A phenylalanine on one of the target's helices lay among the largely nonpolar side chains of the binding site. The target was a bacterial HTH-like domain-containing protein, possibly a single domain of it, and the binder was a 123-residue nanobody. Nothing was measured: all structures and effects on binding were computed.

Target: MIEEIRKAVHDAAQGNQKIAMFHFQVLKNAAALESVDPESFCREIGVPATYKTEFRKMLSLARIIRQQGARLV

Starting nanobody: ELQLVESGGGLVQAGGSLTVSCAASGFTFSDYHMGWSRQAPGKERELVAMIFTVGAKLYADTVEGRFTISRDNAKNTLYLQMNSLKPEDTAMYYCVAGPPDDPGILSGRYSYWGQGTQVTVSG

Predicted complex (target, then binder):
């Protein structure tokens, strides 16, 4: 999971889509990432520690999306 | 200047199909998350479908399996194919857009949206 996320985020950086891919990957994997430390996750993915705010936002948004009856495919 | 212009709405019978389109201009189309929101009379707006800049798609549970969102970056056009239409799909359908660094589109807070196209499904 983490290695797949890291590769996807890094590959997207080549197309100027790094933050968009980071957002998507955290939303897609939100259930598994719920207990993961934001700083440790950012370090493992190889993004700046400032991304931990975006990590927390995406976990919160994943809960809202599920509550609203929507899902990623 | 960013513009979103919807078209393709109309009256269709239940069980029928309809495609709505959104012509986009004034921005680098491929850099934006794009989506469709709808509002029925007396109801709040709801996100129907979204396509991320990275190609992933999100659908409301009420339309999943019946609606397909797609984008053509060469034509700066967003599409929503609606199949197996039901009277409860009757609404004004809005094209919506958000920049890649703003996840607000996912929670119904859109940076940009059009004037809408009416879809009416009769039983």
């Amino acid at each position: 999971m983490i290695e797949e996320i890291r590769k996807a985020v890094h590959d997207a950086a080549q197309g100027n889509q790094k933050i968009a891919m980071f957002h998507f990957q955290v939303l897609k994997n939100a259930a598994a990432l719920e207990s993961v430390d934001p700083e440790s996750f950012c370090r493992e993915i190889g993004v700046p520690a400032t991304y931990k705010t975006e990590f927390r936002k995406m976990l919160s948004l994943a809960r809202i999306i599920r509550q609203q009856g929507a899902r990623l495919v | 200047e960013l513009q979103l212009v919807e078209s393709g709405g109309g009256l269709v019978q239940a069980g029928g199909s309809l495609t709505v389109s959104c012509a986009a201009s004034g921005f680098t189309f491929s850099d934006y998350h794009m989506g469709w929101s709808r509002q029925a009379p007396g109801k709040e707006r709801e996100l129907v479908a979204m396509i991320f800049t990275v190609g992933a798609k999100l659908y409301a549970d009420t339309v999943e399996g019946r609606f397909t969102i797609s984008r053509d970056n060469a034509k700066n056009t967003l599409y929503l194919q609606m199949n197996s239409l039901k009277p409860e799909d009757t609404a004004m359908y809005y094209c919506v857009a958000g920049p890649p660094d703003d996840p607000g589109i996912l929670s119904g807070r859109y940076s940009y949206w059009g004037q809408g196209t009416q879809v009416t499904v009769s039983g």

Numbering ran sequentially along each chain, without an antibody scheme. That phenylalanine, target Phe24, faced the nanobody's CDR2, which also paired backbone to backbone with the target strand at Arg71 and Val73. CDR3 rested against target His23, Met58, Leu61 and Ile65. Each step made one swap in the reference, the best nanobody so far.

## Step 1: P103A

Engineered into CDR3, P103A loosened predicted binding. Proline had rested against target His23 and Met58, and the alanine variant could not be placed reliably. Alanine probably offered too little nonpolar surface.

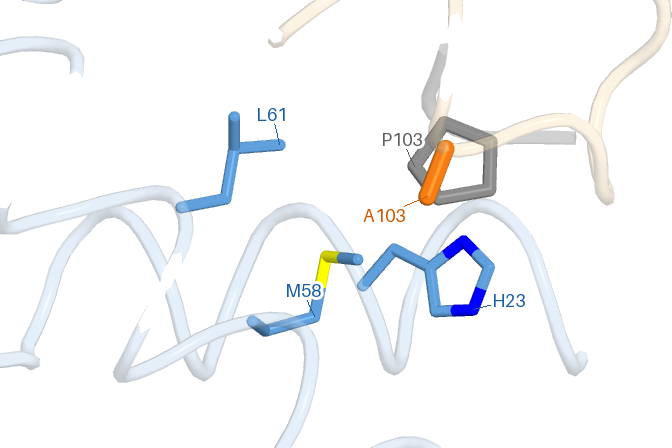
P103A is shown with the old side chain in gray, the new in orange, and target His23, Met58 and Leu61 in blue. In every panel, a dashed line is a polar contact in that particular model; the text follows the consensus of the predictions, so the two can differ.

## Step 2: A56F

With A56F in CDR2, the binder matched the reference in predicted binding. Phenylalanine kept alanine's contact with target Phe24 and also reached Met21, without evident benefit. Alanine stayed.

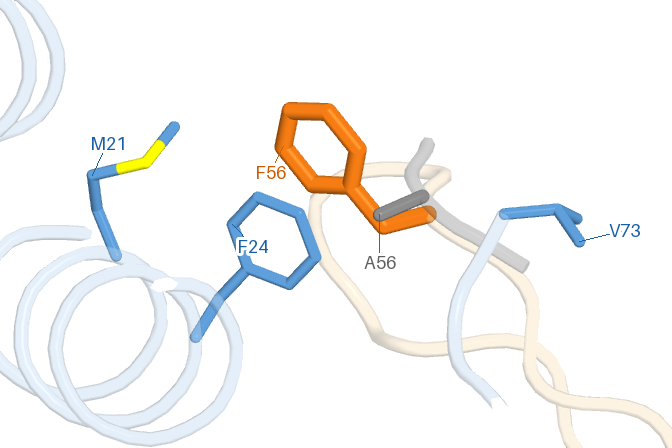
A56F is shown beside target Met21, Phe24 and Val73.

## Step 3: H33L

The computed effect of H33L, in CDR1, was reduced target engagement. Histidine had only grazed target Ala20, and the variant gave no dependable pose, so contacts left the loss unexplained.

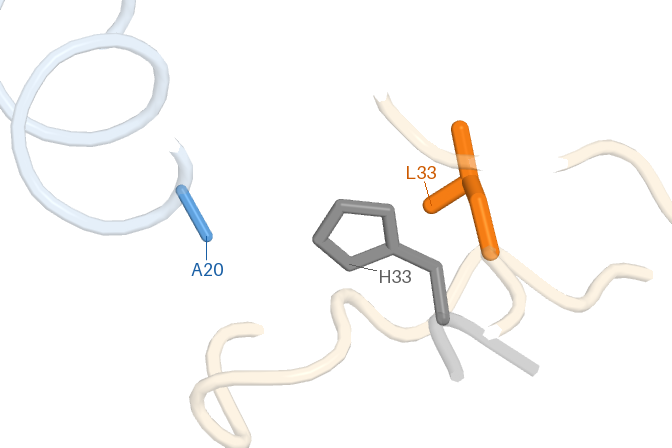
H33L is shown beside target Ala20.

## Step 4: T53V

Once T53V was made in CDR2, predicted recognition improved. A hydrogen bond to target Gln17 gave way to packing against that residue, and binder Val54 gained contact with target Phe24. Valine has a methyl where threonine has a hydroxyl, which apparently suited this patch. The variant became the reference.

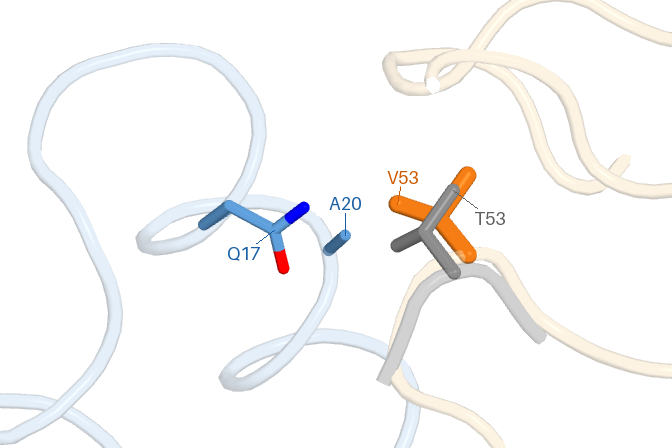
T53V is shown beside target Gln17 and Ala20.

## Step 5: D101L

Within CDR3, D101L disfavored modelled binding. Aspartate had lightly brushed target Ile19 and His23. No trustworthy pose emerged with leucine, leaving the cause unclear.

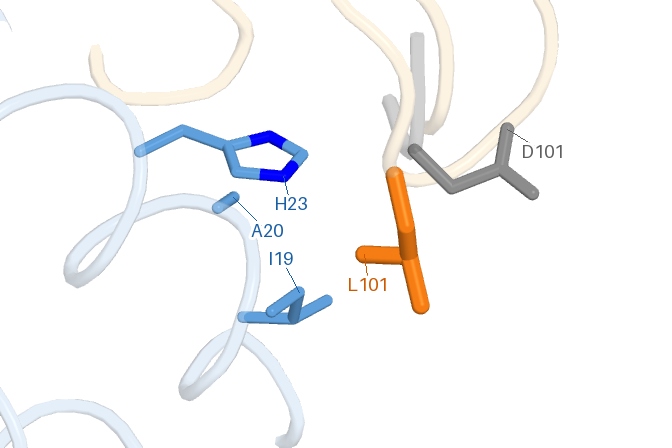
D101L is shown beside target Ile19, Ala20 and His23.

## Step 6: V54E

Introduced into CDR2, V54E greatly weakened predicted binding. Valine had nestled against target Ala20, Met21 and Phe24, whereas the variant's position was uncertain. Burying a charge against that nonpolar patch was probably costly.

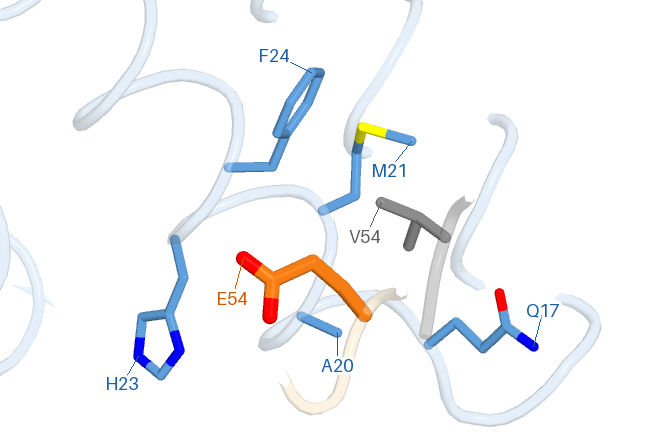
V54E is shown beside target Ala20, Met21 and Phe24.

## Step 7: H33Y

With H33Y in place, predicted binding fell far below the reference. No reliable pose showed what replaced histidine's glancing contact with target Ala20. Since leucine had also lost ground, histidine may have helped shape the binding loops.

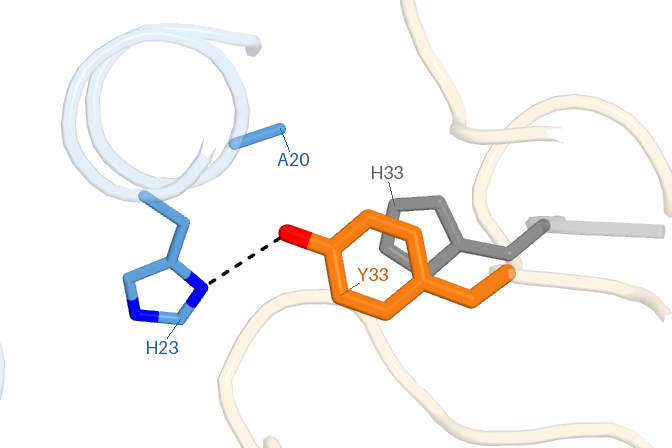
H33Y is shown beside target Ala20 and His23.

## Step 8: P103L

The computed effect of P103L was greatly improved engagement. Leucine met target His23, Met58 and Leu61, as proline by then did, and binder Phe52 picked up contact with target Phe24. The longer side chain plausibly filled the space between the helices better, consistent with the loss on shrinking to alanine. The swap was carried forward.

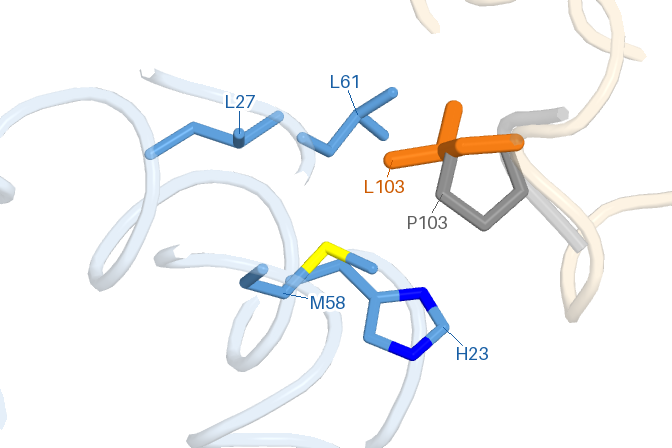
P103L is shown beside target His23, Leu27, Met58 and Leu61.

## Step 9: L106I

When L106I was made in CDR3, predicted recognition improved. Isoleucine kept the packing against target Leu61 and Ile65 and added a backbone hydrogen bond to Gln68. That bond may have outweighed the contacts lost between binder Phe52 and target Phe24, and between binder Leu58 and target Arg71. The swap joined the reference.

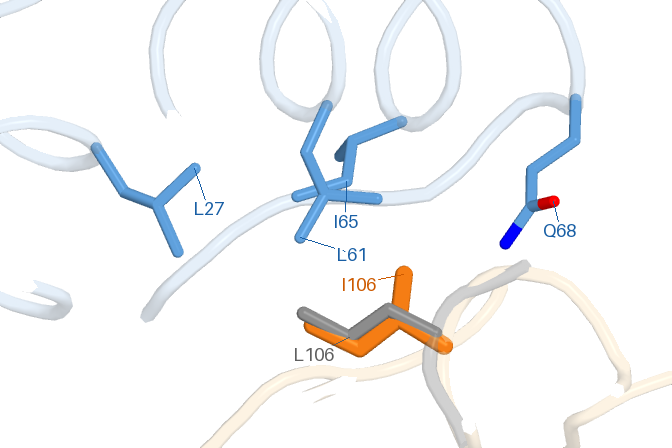
L106I is shown beside target Leu61, Ile65 and Gln68.

## Step 10: D101P

Within CDR3, D101P disfavored modelled binding. Aspartate had by now settled against target Ile19, while proline only skimmed Ile19 and His23, although binder Pro100 gained contact with target Ala20. Together with the leucine result, this suggested that the loop benefited from aspartate's polarity or charge.

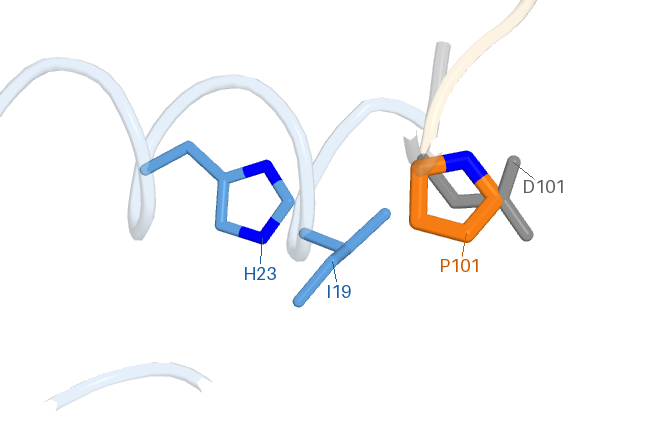
D101P is shown beside target Ile19 and His23.

## Step 11: K57L

Engineered into CDR2, K57L preserved predicted binding. Both residues hydrogen-bonded to target Val73 through backbone atoms alone, which probably explained the tolerance. Lysine stayed.

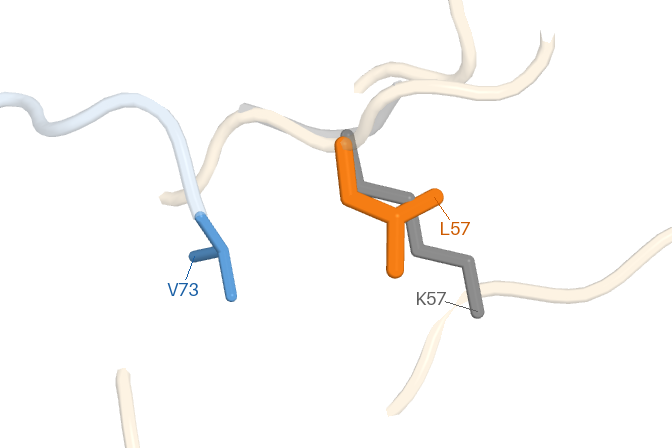
K57L is shown beside target Val73.

## Step 12: L103W

With L103W in place, the binder was predicted to underperform the reference by a wide margin. Tryptophan kept leucine's partners, reached target Leu27 and hydrogen-bonded to His23, while binder Glu64 formed a salt bridge with target Arg71. Binder Phe52, however, lost target Leu27. Despite the added contacts, the bulky ring probably crowded the site.

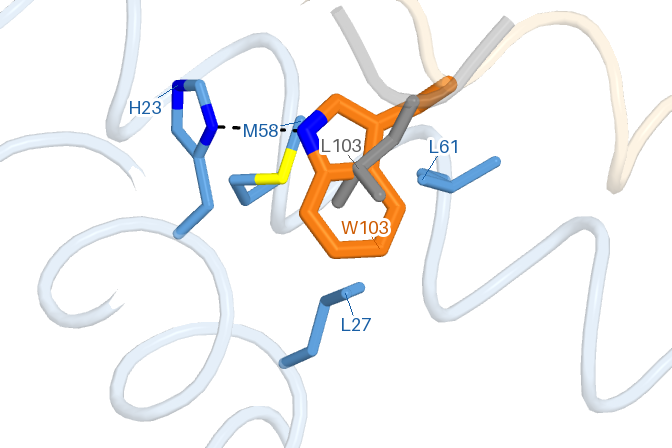
L103W is shown beside target His23, Leu27, Met58 and Leu61.

## Step 13: L103I

The computed effect of L103I was sharply reduced engagement. Isoleucine still touched target His23, Met58 and Leu61, but binder Ile106 lost its hydrogen bond to target Gln68. Branching closer to the backbone may have shifted the loop, even with no change in size.

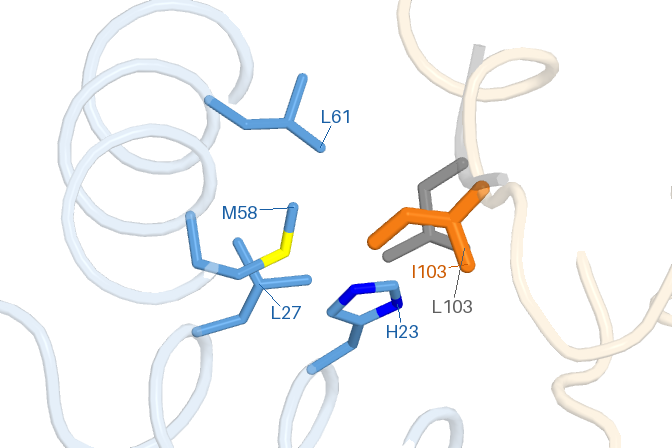
L103I is shown beside target His23, Leu27, Met58 and Leu61.

## Step 14: Y59W

Once Y59W was made in CDR2, predicted recognition deteriorated. The backbone bond to target Arg71 and the packing against Val73 persisted, and binder Glu64 gained a salt bridge to that arginine. These contacts did not account for the decline.

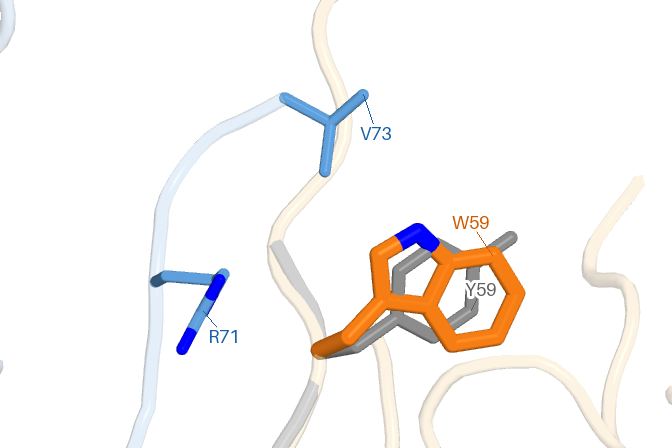
Y59W is shown beside target Arg71 and Val73.

## Step 15: V54T

Within CDR2, V54T disfavored modelled binding. Threonine held on to target Met21 but lost Ala20 and Phe24. Its shape resembles valine's, so polarity was the likely cause, a milder version of the penalty for glutamate.

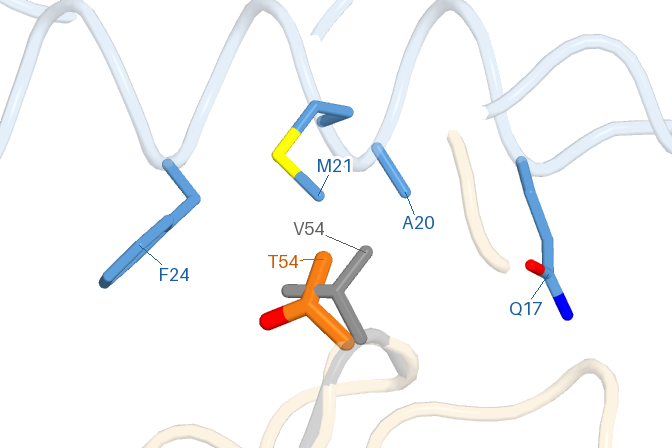
V54T is shown beside target Ala20, Met21 and Phe24.

## Step 16: L103Y

Introduced into the reference, L103Y loosened predicted binding. Tyrosine retained leucine's partners and hydrogen-bonded to target His23, but binder Val53 lost touch with target Gln17. As with tryptophan, the new bond apparently could not compensate for an awkwardly fitting ring.

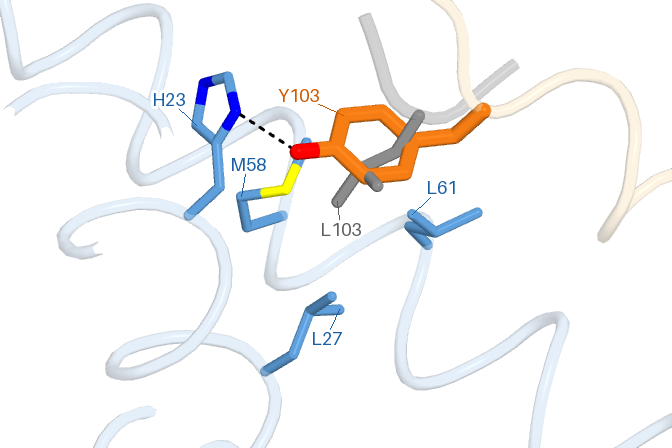
L103Y is shown beside target His23, Leu27, Met58 and Leu61.

## Step 17: F52I

With F52I in CDR2, the binder fell far short of the reference in predicted binding. Phenylalanine had spanned target Leu27 and Leu72, whereas isoleucine touched only Phe24. The ring's reach was probably needed to bridge helix and strand.

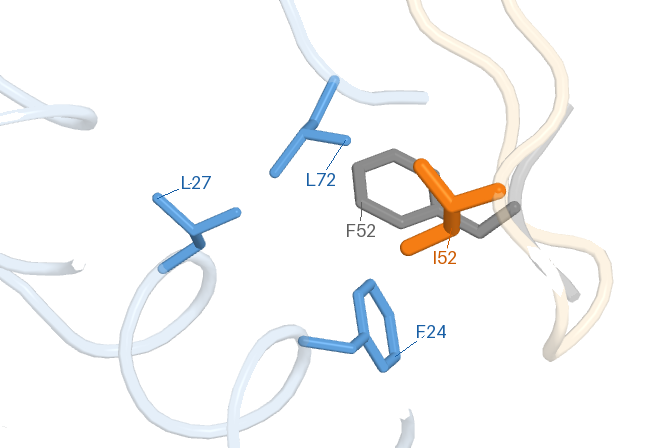
F52I is shown beside target Phe24, Leu27 and Leu72.

## Step 18: S107W

The computed effect of S107W, in CDR3, was reduced engagement. Tryptophan pressed against target Leu61, which serine had scarcely reached, but binder Ile106 lost its bond to target Gln68. Making room for the ring may have displaced the neighboring backbone.

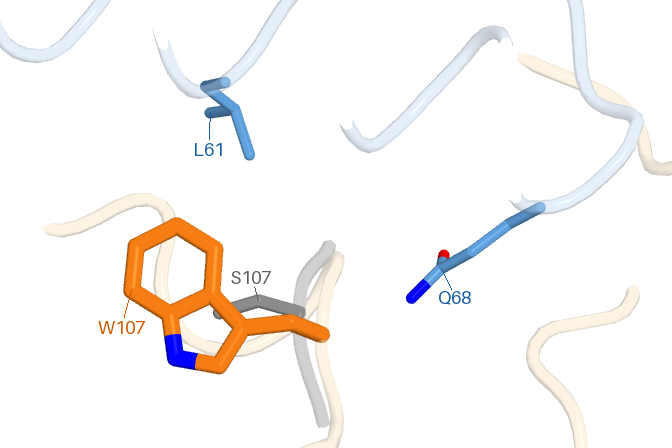
S107W is shown beside target Leu61 and Gln68.

## Step 19: A56Y

When A56Y was made, predicted recognition deteriorated. Tyrosine, like alanine, lay against target Phe24, which gained contact with binder Phe52 but lost binder Val54. Phenylalanine had been tolerated here, so the hydroxyl was a possible cause, although that swap was made in an earlier reference.

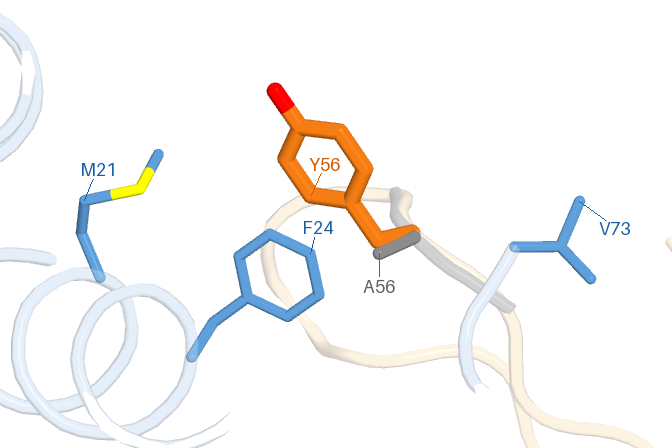
A56Y is shown beside target Met21, Phe24 and Val73.

## What the predictions favored

The best design carried T53V/P103L/L106I and far surpassed the start in predicted binding. Its interface was modelled with moderate confidence.

Final nanobody: ELQLVESGGGLVQAGGSLTVSCAASGFTFSDYHMGWSRQAPGKERELVAMIFVVGAKLYADTVEGRFTISRDNAKNTLYLQMNSLKPEDTAMYYCVAGPPDDLGIISGRYSYWGQGTQVTVSG

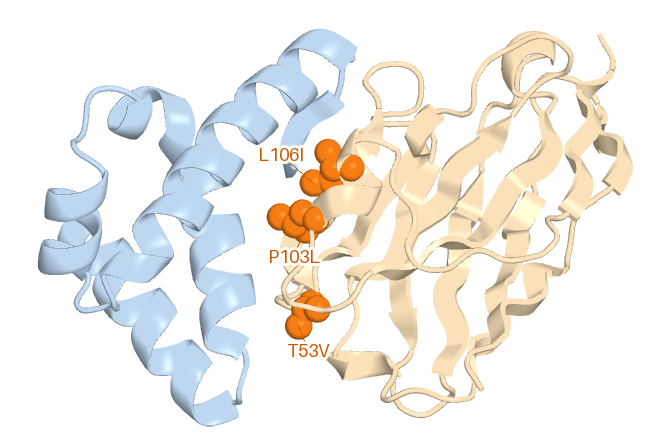
The final complex is shown with the target in pale blue, the binder in pale orange and the T53V/P103L/L106I side chains as orange spheres.

Against the target's helices, the predictions favored nonpolar side chains of closely matched shape. In CDR3, that meant Leu103 against target His23, Met58 and Leu61, and Ile106 against target Leu61 and Ile65, with its backbone bonded to Gln68. In CDR2, it meant aromatic Phe52 across target Leu27 and Leu72, with compact Val53 and Val54 covering target Gln17, Ala20, Met21 and Phe24.

Along the target's strand and adjoining loop, binder positions 57, 59 and 61 supplied backbone hydrogen bonds. Position 57 accepted lysine or leucine, while 59 preferred tyrosine to tryptophan.

The predictions argued for keeping binder His33 and Asp101, and for avoiding polarity or charge at 54, tyrosine at 56, tryptophan at 107, and small, beta-branched or aromatic residues at 103. On this target, they appeared to reward a close fit more than additional contacts.